The target was peptidase C15 (pyroglutamyl peptidase I) from Cyanobacteriota.

Target sequence: MTAKILLTSFDTWLPHQKSNSSDDLLAKISQIESLPDSLTFLRKLPVDFQRAPNLAIAEINQLQPDTIICCGMAESRQKLTVESCACCDSDILKTAVNLEPLVADLGATEISHEAGKFVCEALYYAVLKHICDSQIAAKCIFVHVPILTPDNADKIVADFLLVMRRLTLAANK

Starting antibody Fv: VH: QVQLVQSGAEVKKPGASVKVSCKAFGYTFTDHAIHWVRQAPGQGLEWVGWINPKSGKTNYAQKFQGRVTMTRDTSISTAYMELSRLRSDDTAVYYCARGFRFKPGLAIWGQGTMVTVSS VL: DIQMTQSPSSVSASVGDRVTIACRASESIEHALNWYQQRPGKAPQLLIYAAFFLESGVPSRFSGSGSGTDFTLTINSLQPEDFATYYCQQSRRDPETFGGGTKLEIK

Here is the predicted structure of the unmutated complex.
């Protein structure tokens, strides 16, 4: 019996954007033949404060994943950043995942405590609230993905795979 | 229809307190924070703070810390802002405002309450 | 506290003109910038949230752009009802500070 993993990414929202780095990452992950895990991709979520949460929650309810990793683009950041909490309308929700061991010894990954007050944080908040209110046993993190370049892409992918594996091993307990 | 309806104008003397009410209609009161924003005559908008009606948690701008108290009564869907030790420069229109869950911005505003502080 | 600076403080324009209003944050607020319109004697009304998104019912002649510290509100083909005061507001962190306002006047 394999853990069910849901990965999400965002679409572009401005005309000049060629792609969204969160989806660029998931595209690269989807091409890896050696991953035996049961992965479900919910790719190119609309950058919309209401539609993105609704779509993600519907997929969570149907799939019943053990692990949820939501990904969004962070144009101004240089590393993968794993978000400790989401704040929406003066309410703060924290992931139940212990992030320090999750990112330990990763050179291209760090923890962030401010998710940016945009659609990404709204999605994260909505998913955390839903799994709490519905008493779902799933683990959820949000990962901000920097713009992928030839120089950083391999390191970012390697770090993301290790984060995903560490999360899956913790879920087997 | 979603709306916020505020209490009427107040005239106060320096040193007094004022308590402005903000009654919510057309939505679940505890689902959204209530922000308070003031505007002195001929001046810009100044953020005072917010209250989370579900928890009662508040956060105030430093300028008002120690003089402002925000409360609510969930049984009547009403938020309150009380400002103490009033000064003449507290003369302003006081607005309550609300956003939507999961999106930023203050989309719904009360009509405003004029508070005049004069000797 | 994050300071919000609007420029210009006032602008005179004619119906049909294109007007651009700037807002600068003292530190990065990423996309957490909202725009409001206030007509004399009225409460402010939300125009744009999260730098780009038009609030329901706002005419398409309004648009927002920017990220980080520098933001703009653009009004294309100015209409008589657009003569008002415009405020930016950051919502990245408390206190959720407003800019000083830009009064748009008929030339």
């Amino acid at each position: 019996m394999t853990a069910k993993i849901l990965l999400t990414s965002f679409d572009t929202w401005l005309p000049h954007q060629k792609s969204n780095s969160s989806d660029d990452l998931l595209a690269k992950i989807s091409q890896i033949e050696s991953l035996p895990d049961s992965l479900t991709f919910l790719r190119k979520l609309p950058v919309d404060f209401q539609r993105a949460p609704n779509l993600a929650i519907a997929e969570i309810n149907q799939l019943q994943p053990d692990t949820i990793i939501c990904c969004g683009m962070a144009e101004s950041r240089q590393k993968l950043t794993v978000e400790s909490c989401a704040c929406c309308d003066s309410d703060i929700l924290k992931t139940a995942v212990n992030l320090e061991p999750l990112v330990a010894d990763l050179g291209a990954t760090e923890i962030s405590h401010e998710a940016g007050k945009f659609v990404c944080e709204a999605l994260y908040y909505a998913v955390l609230k839903h799994i709490c209110d519905s008493q779902i046993a799933a683990k959820c993190i949000f990962v901000h993905v920097p713009i992928l370049t030839p120089d950083n892409a391999d390191k970012i992918v390697a770090d993301f795979l290790l984060v995903m594996r560490r999360l899956t091993l913790a879920a087997n307990k | 229809q979603v709306q916020l309806v505020q209490s009427g104008a107040e005239v106060k003397k320096p040193g007094a307190s004022v308590k402005v009410s903000c009654k919510a209609f057309g939505y679940t009161f505890t689902d959204h924070a209530i922000h308070w924003v003031r505007q002195a005559p001929g001046q810009g908008l100044e953020w005072v703070g917010w209250i989370n009606p579900k928890s009662g948690k508040t956060n105030y701008a430093q300028k008002f810390q120690g003089r402002v108290t925000m409360t609510r009564d969930t049984s009547i869907s009403t938020a309150y802002m009380e400002l103490s030790r009033l000064r003449s420069d507290d003369t302003a229109v006081y607005y309550c405002a609300r956003g939507f869950r999961f999106k930023p911005g203050l989309a719904i505003w009360g009509q405003g309450t004029m508070v005049t502080v004069s000797s | 506290d994050i300071q919000m600076t609007q420029s210009p403080s006032s602008v005179s324009a004619s119906v049909g003109d294109r007007v651009t209003i700037a807002c600068r944050a003292s530190e990065s607020i990423e996309h957490a910038l909202n725009w409001y319109q206030q007509r004399p004697g009225k409460a402010p009304q939300l125009l744009i949230y999260a730098a780009f998104f038009l609030e329901s019912g706002v005419p398409s002649r309004f648009s927002g752009s920017g990220s980080g510290t520098d933001f703009t509100l653009t009004i294309n083909s100015l209409q008589p009802e657009d003569f008002a005061t415009y405020y930016c507001q950051q919502s990245r962190r408390d206190p959720e500070t407003f800019g000083g306002g830009t009064k748009l006047e008929i030339k």

Every structure and binding effect here was computed, not measured.

## Variant 1: heavy-chain A33R

We begin with heavy-chain A33R in CDR-H1, numbering each chain sequentially. Judged against the starting design, our first parent, this variant's predicted hold on the target was far looser. The alanine had rested against target Asp89 and hydrogen-bonded to it through the backbone. You might expect arginine to welcome an acidic neighbour, but no reliable complex emerged. Perhaps the long side chain did not fit, and alanine stayed.

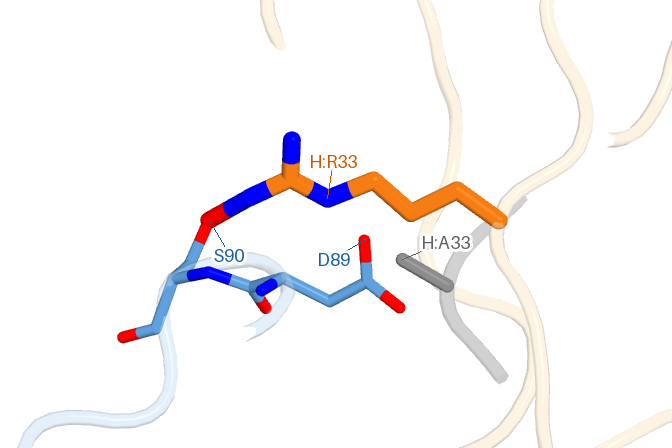
Heavy-chain A33R beside target Asp89 and Ser90, with the old side chain gray, the new one orange and target residues blue. In every panel, a dashed line is a polar contact in that particular model; the text goes by what most predictions agree on, which may be fewer bonds.

## Variant 2: light-chain R92W

With light-chain R92W in CDR-L3, the modelled interaction was reinforced. Arginine had formed a salt bridge with target Glu114 and lain against target Gly116 and Lys117. Tryptophan gave up the bridge but kept the packing, while light-chain Phe52 lost contact with target Leu14. A broad, uncharged ring may suit this glycine and lysine surface better than another positive charge. This variant became the parent.

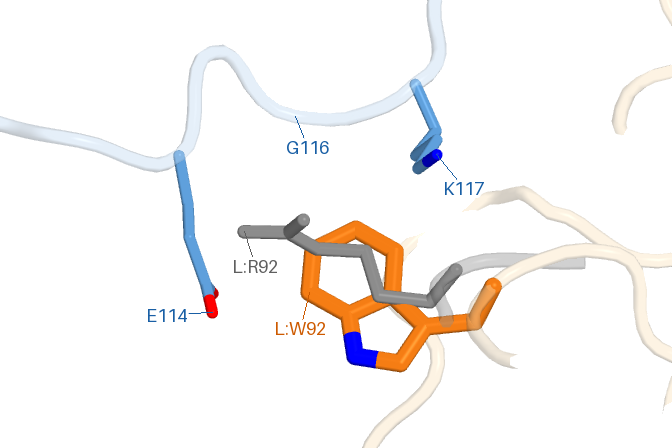
Light-chain R92W with target Glu114, Gly116 and Lys117.

## Variant 3: heavy-chain A33L

Applied to the new parent, heavy-chain A33L was predicted to be detrimental to binding. Leucine still touched target Asp89, but the backbone hydrogen bond disappeared. Light-chain Arg93 also lost its salt bridge to target Glu114, although light-chain Phe52 regained target Leu14. Together, the arginine and leucine results suggested limited room here, so alanine remained.

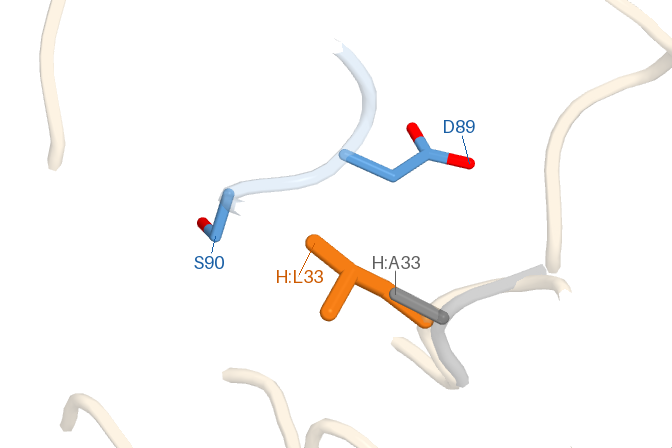
Heavy-chain A33L with target Asp89 and Ser90.

## Variant 4: light-chain F52M

Next came light-chain F52M in CDR-L2, and its computed grip was firmer than the parent's. Phenylalanine had only grazed target Trp13, whereas methionine settled against it. A flexible, sulfur-containing chain can probably follow that indole surface where a rigid ring could not. The mutation was carried forward alongside light-chain R92W.

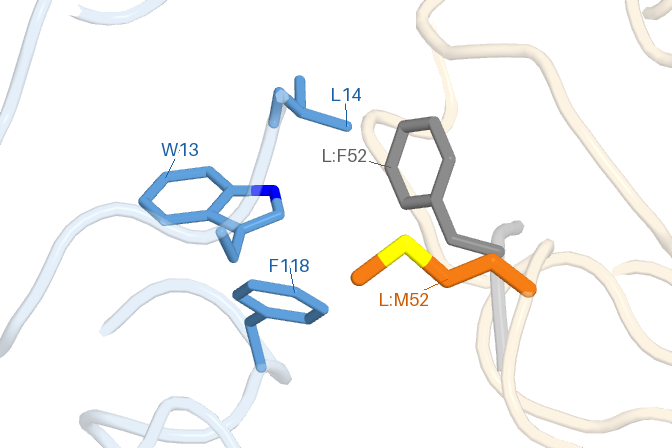
Light-chain F52M with target Trp13, Leu14 and Phe118.

## Variant 5: light-chain H31I

Light-chain H31I, in CDR-L1, severely undermined the predicted interaction. Histidine had leaned on target Phe118, but with isoleucine the antibody could not be placed with confidence. Possibly a flat ring fitted beside that aromatic residue better than a branched aliphatic group. The parent was kept.

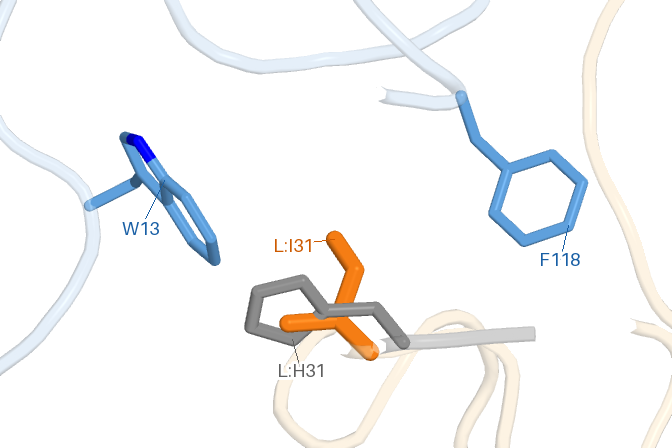
Light-chain H31I with target Trp13 and Phe118.

## Variant 6: heavy-chain H32Y and light-chain H31M/Y49M

Combining heavy-chain H32Y with light-chain H31M/Y49M was predicted to be highly detrimental to binding. In CDR-H1, the tyrosine only brushed target Asp89, as histidine had. Light-chain Met31 still met target Phe118, but light-chain Met49, in the framework, lost the tyrosine's contact with target Phe49. Heavy-chain Arg101 also left target Tyr125. Removing aromatic rings may have hurt, but no single mutation could be blamed, and none was retained.

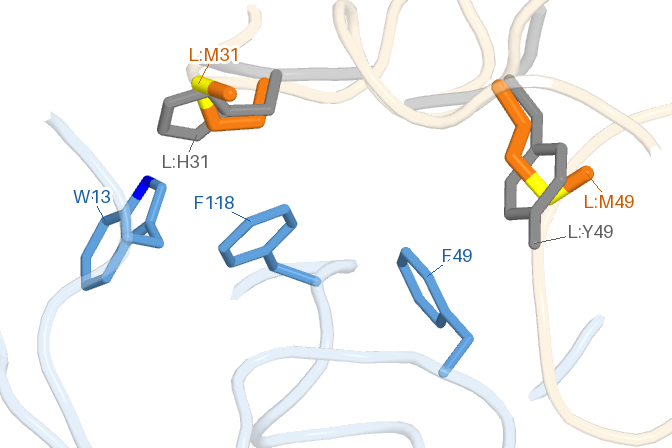
Light-chain H31M/Y49M with target Trp13, Phe49 and Phe118.

## Variant 7: heavy-chain W50H

With heavy-chain W50H in CDR-H2, the modelled hold was about as firm as the parent's. Both rings sat against target Ser90, suggesting that this small polar residue did not need a whole indole. Elsewhere, heavy-chain Arg101 parted from target Lys129, shedding both packing and a possible charge repulsion. With no clear gain, tryptophan stayed.

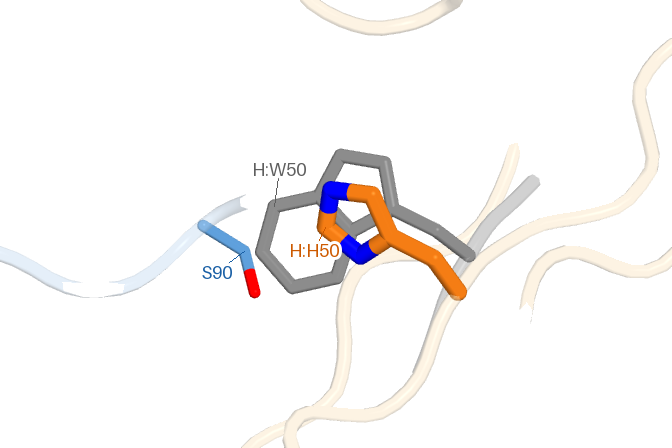
Heavy-chain W50H with target Ser90.

## Variant 8: heavy-chain F102Y/K103P and light-chain H31Y

Heavy-chain F102Y/K103P, in CDR-H3, arrived with light-chain H31Y, and together they strengthened the computed interaction. Heavy-chain Phe102 had contacted target Tyr125 and Ala126. Its replacement lay instead among target Phe49, Cys87, Cys88, Glu121 and Ala122, hydrogen-bonding to the backbone of that Cys87. Heavy-chain Pro103 kept the lysine's contact with target Phe49 and may have stiffened the loop. Light-chain Tyr31 still touched target Phe118, while adding packing and a hydrogen bond to target Trp13.

The surroundings shifted too. Heavy-chain His35 met target Asp89, and heavy-chain Phe100 met target Cys88 and Asp89. Heavy-chain Ala33 lost its backbone hydrogen bond, and heavy-chain Arg101 left target Tyr125 and Lys129. Tyrosine's combination of ring and hydroxyl plausibly suited both sites, but the credit belonged to the set, which entered the parent whole.

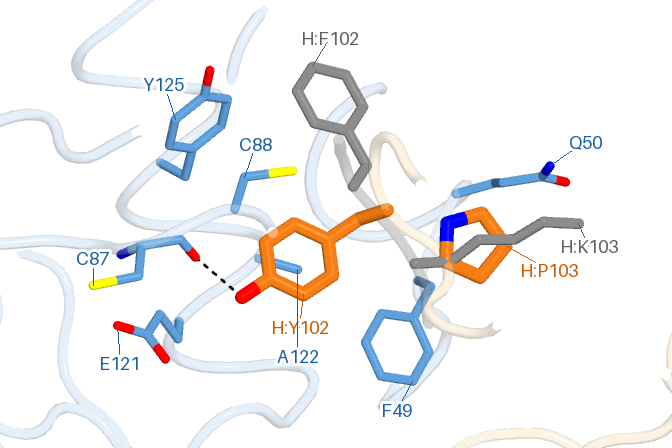
Heavy-chain F102Y/K103P with target Phe49, Gln50, Cys87, Cys88, Glu121, Ala122 and Tyr125.

## Variant 9: light-chain Y31P

In this parent, light-chain Y31P was predicted to harm binding greatly. Proline still reached target Phe118 but lost both the packing and the hydrogen bond with target Trp13. Light-chain Met52 slipped off target Phe118, and heavy-chain His35 off target Asp89. New contacts with target Ser90 and Lys117 did not compensate. Proline probably lacked the reach of an aromatic ring and may have bent the loop, so tyrosine was kept.

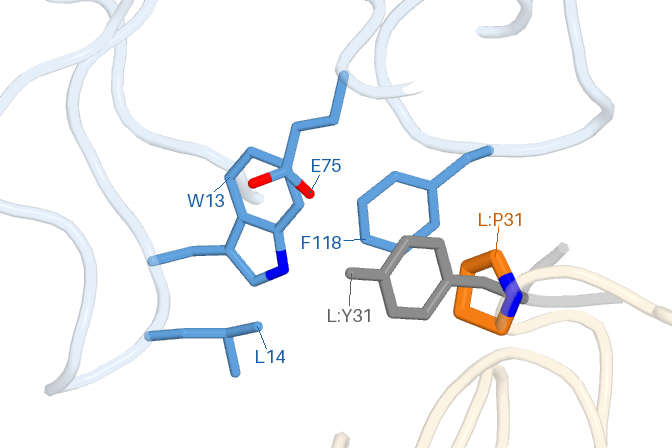
Light-chain Y31P with target Trp13, Leu14, Glu75 and Phe118.

## Variant 10: light-chain R93Y

Against the parent, light-chain R93Y in CDR-L3 left the predicted hold essentially unchanged. The salt bridge to target Glu114 vanished, and tyrosine found no lasting partner. That bridge apparently contributed little, as can happen when water competes for the charges. Arginine stayed.

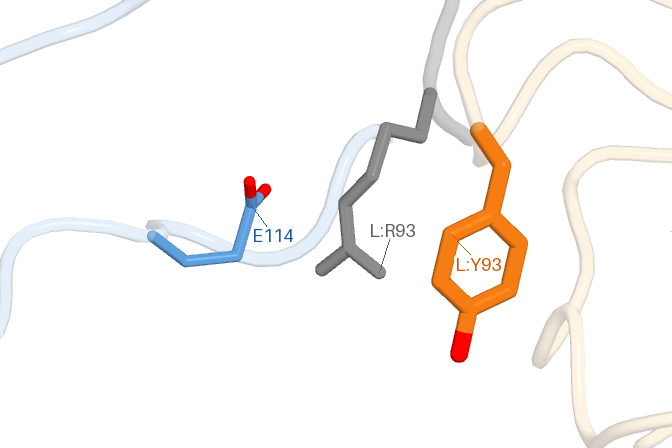
Light-chain R93Y with target Glu114.

## Variant 11: heavy-chain F100R and light-chain Y31I/A32H

With heavy-chain F100R and light-chain Y31I/A32H, the modelled interaction was badly weakened. In the parent, heavy-chain Phe100 had engaged target Cys88 and Asp89, light-chain Tyr31 had lain against target Trp13 and Phe118, and light-chain Ala32 had skimmed target Lys117. The variant gave no trustworthy arrangement to inspect. Losing aromatic contacts on both chains was a plausible cause, but the effects could not be separated, and the set was dropped.

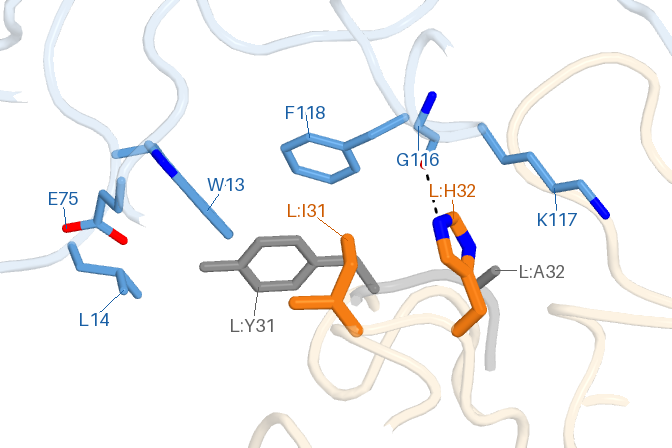
Light-chain Y31I/A32H with target Trp13, Leu14, Glu75, Gly116, Lys117 and Phe118.

## Variant 12: heavy-chain G99A

Heavy-chain G99A, in CDR-H3, was computed to be unfavorable for binding. Glycine had scarcely reached target Asp89, and alanine made no stable contact. But consider the neighbours: heavy-chain His35 stopped packing against target Asp89, while heavy-chain Phe100 lost its backbone hydrogen bond to that residue and its contact with target Cys88. Glycine may have allowed a loop shape that positioned both, and it was retained.

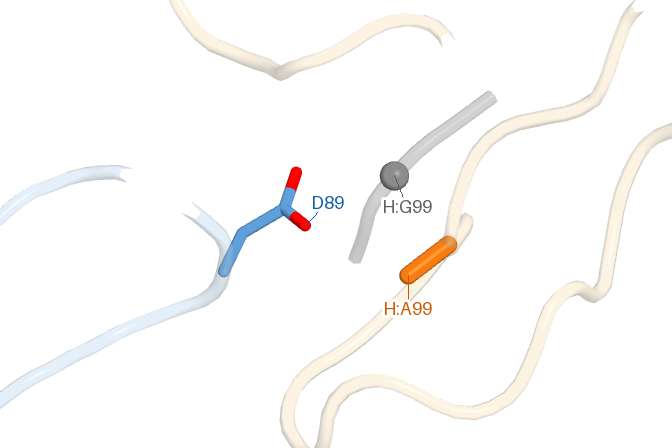
Heavy-chain G99A with target Asp89.

## Variant 13: heavy-chain F100S

Compared with the parent, heavy-chain F100S had a much looser predicted grip. Phenylalanine had pressed against target Cys88 and Asp89, with a backbone hydrogen bond to the latter, whereas serine hardly touched the aspartate. Heavy-chain His35 lost its hydrogen bond and packing there too. Heavy-chain Arg101 gained a backbone hydrogen bond to target Asp89, and the like-charged light-chain Glu96 no longer sat near it, but neither change made up the difference. The ring's bulk seemed to support this patch, and the parent stood.

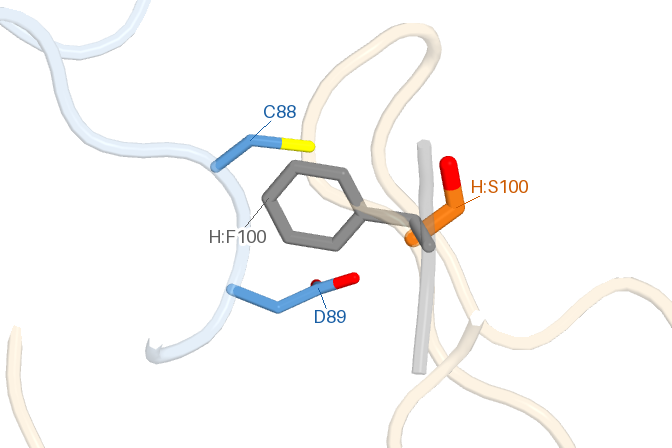
Heavy-chain F100S with target Cys88 and Asp89.

## Variant 14: light-chain A50M

Light-chain A50M, in CDR-L2, sharply undermined the computed interaction. Alanine had nestled against target Phe49 and Phe118, and methionine yielded no dependable binding mode. The likeliest reading was that this site, though hydrophobic, had little room beyond a methyl group. Alanine was kept.

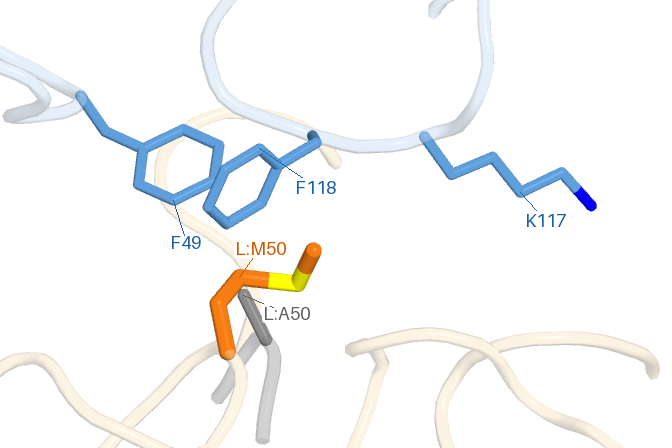
Light-chain A50M with target Phe49, Lys117 and Phe118.

## The resulting design

The best design was variant 8, carrying heavy-chain F102Y/K103P and light-chain H31Y/F52M/R92W. It was predicted to bind far better than the starting antibody, with a confidently modelled interface.

Its sequence: VH: QVQLVQSGAEVKKPGASVKVSCKAFGYTFTDHAIHWVRQAPGQGLEWVGWINPKSGKTNYAQKFQGRVTMTRDTSISTAYMELSRLRSDDTAVYYCARGFRYPPGLAIWGQGTMVTVSS VL: DIQMTQSPSSVSASVGDRVTIACRASESIEYALNWYQQRPGKAPQLLIYAAMFLESGVPSRFSGSGSGTDFTLTINSLQPEDFATYYCQQSWRDPETFGGGTKLEIK

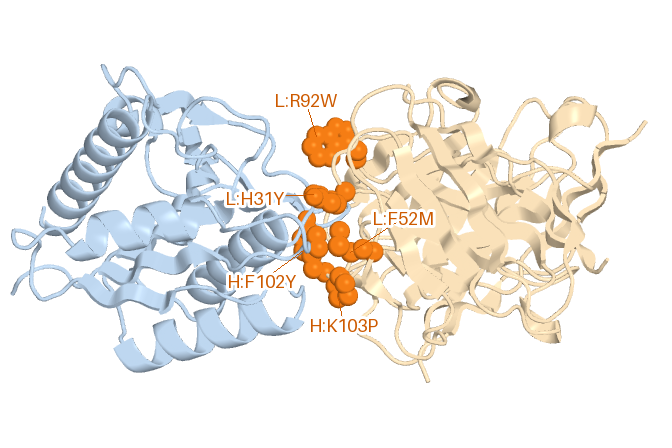
The whole final complex, with the target pale blue, the antibody pale orange and side chains differing from the start as orange spheres.

So what did this target want? Around its aromatic Trp13, Phe49 and Phe118, the predictions favored close-fitting packing: a hydrogen-bonding ring at light-chain 31, flexible methionine at light-chain 52 and small alanine at light-chain 50. Light-chain Tyr49 and Phe53 and heavy-chain Pro103 and Pro104 completed that surface. Against target Gly116 and Lys117, they preferred tryptophan to arginine at light-chain 92.

Along target Cys87 to Ser90, they favored a bulky ring at heavy-chain 100 and, as part of a combination, tyrosine at heavy-chain 102, with hydrogen bonds from heavy-chain His35 and Asn52. Neither salt bridge to target Glu114 appeared essential. Above all, the predictions favored avoiding larger residues at heavy-chain Ala33, heavy-chain Gly99 and light-chain Ala50, and avoiding the loss of aromatic rings at heavy-chain 100 and light-chain 31.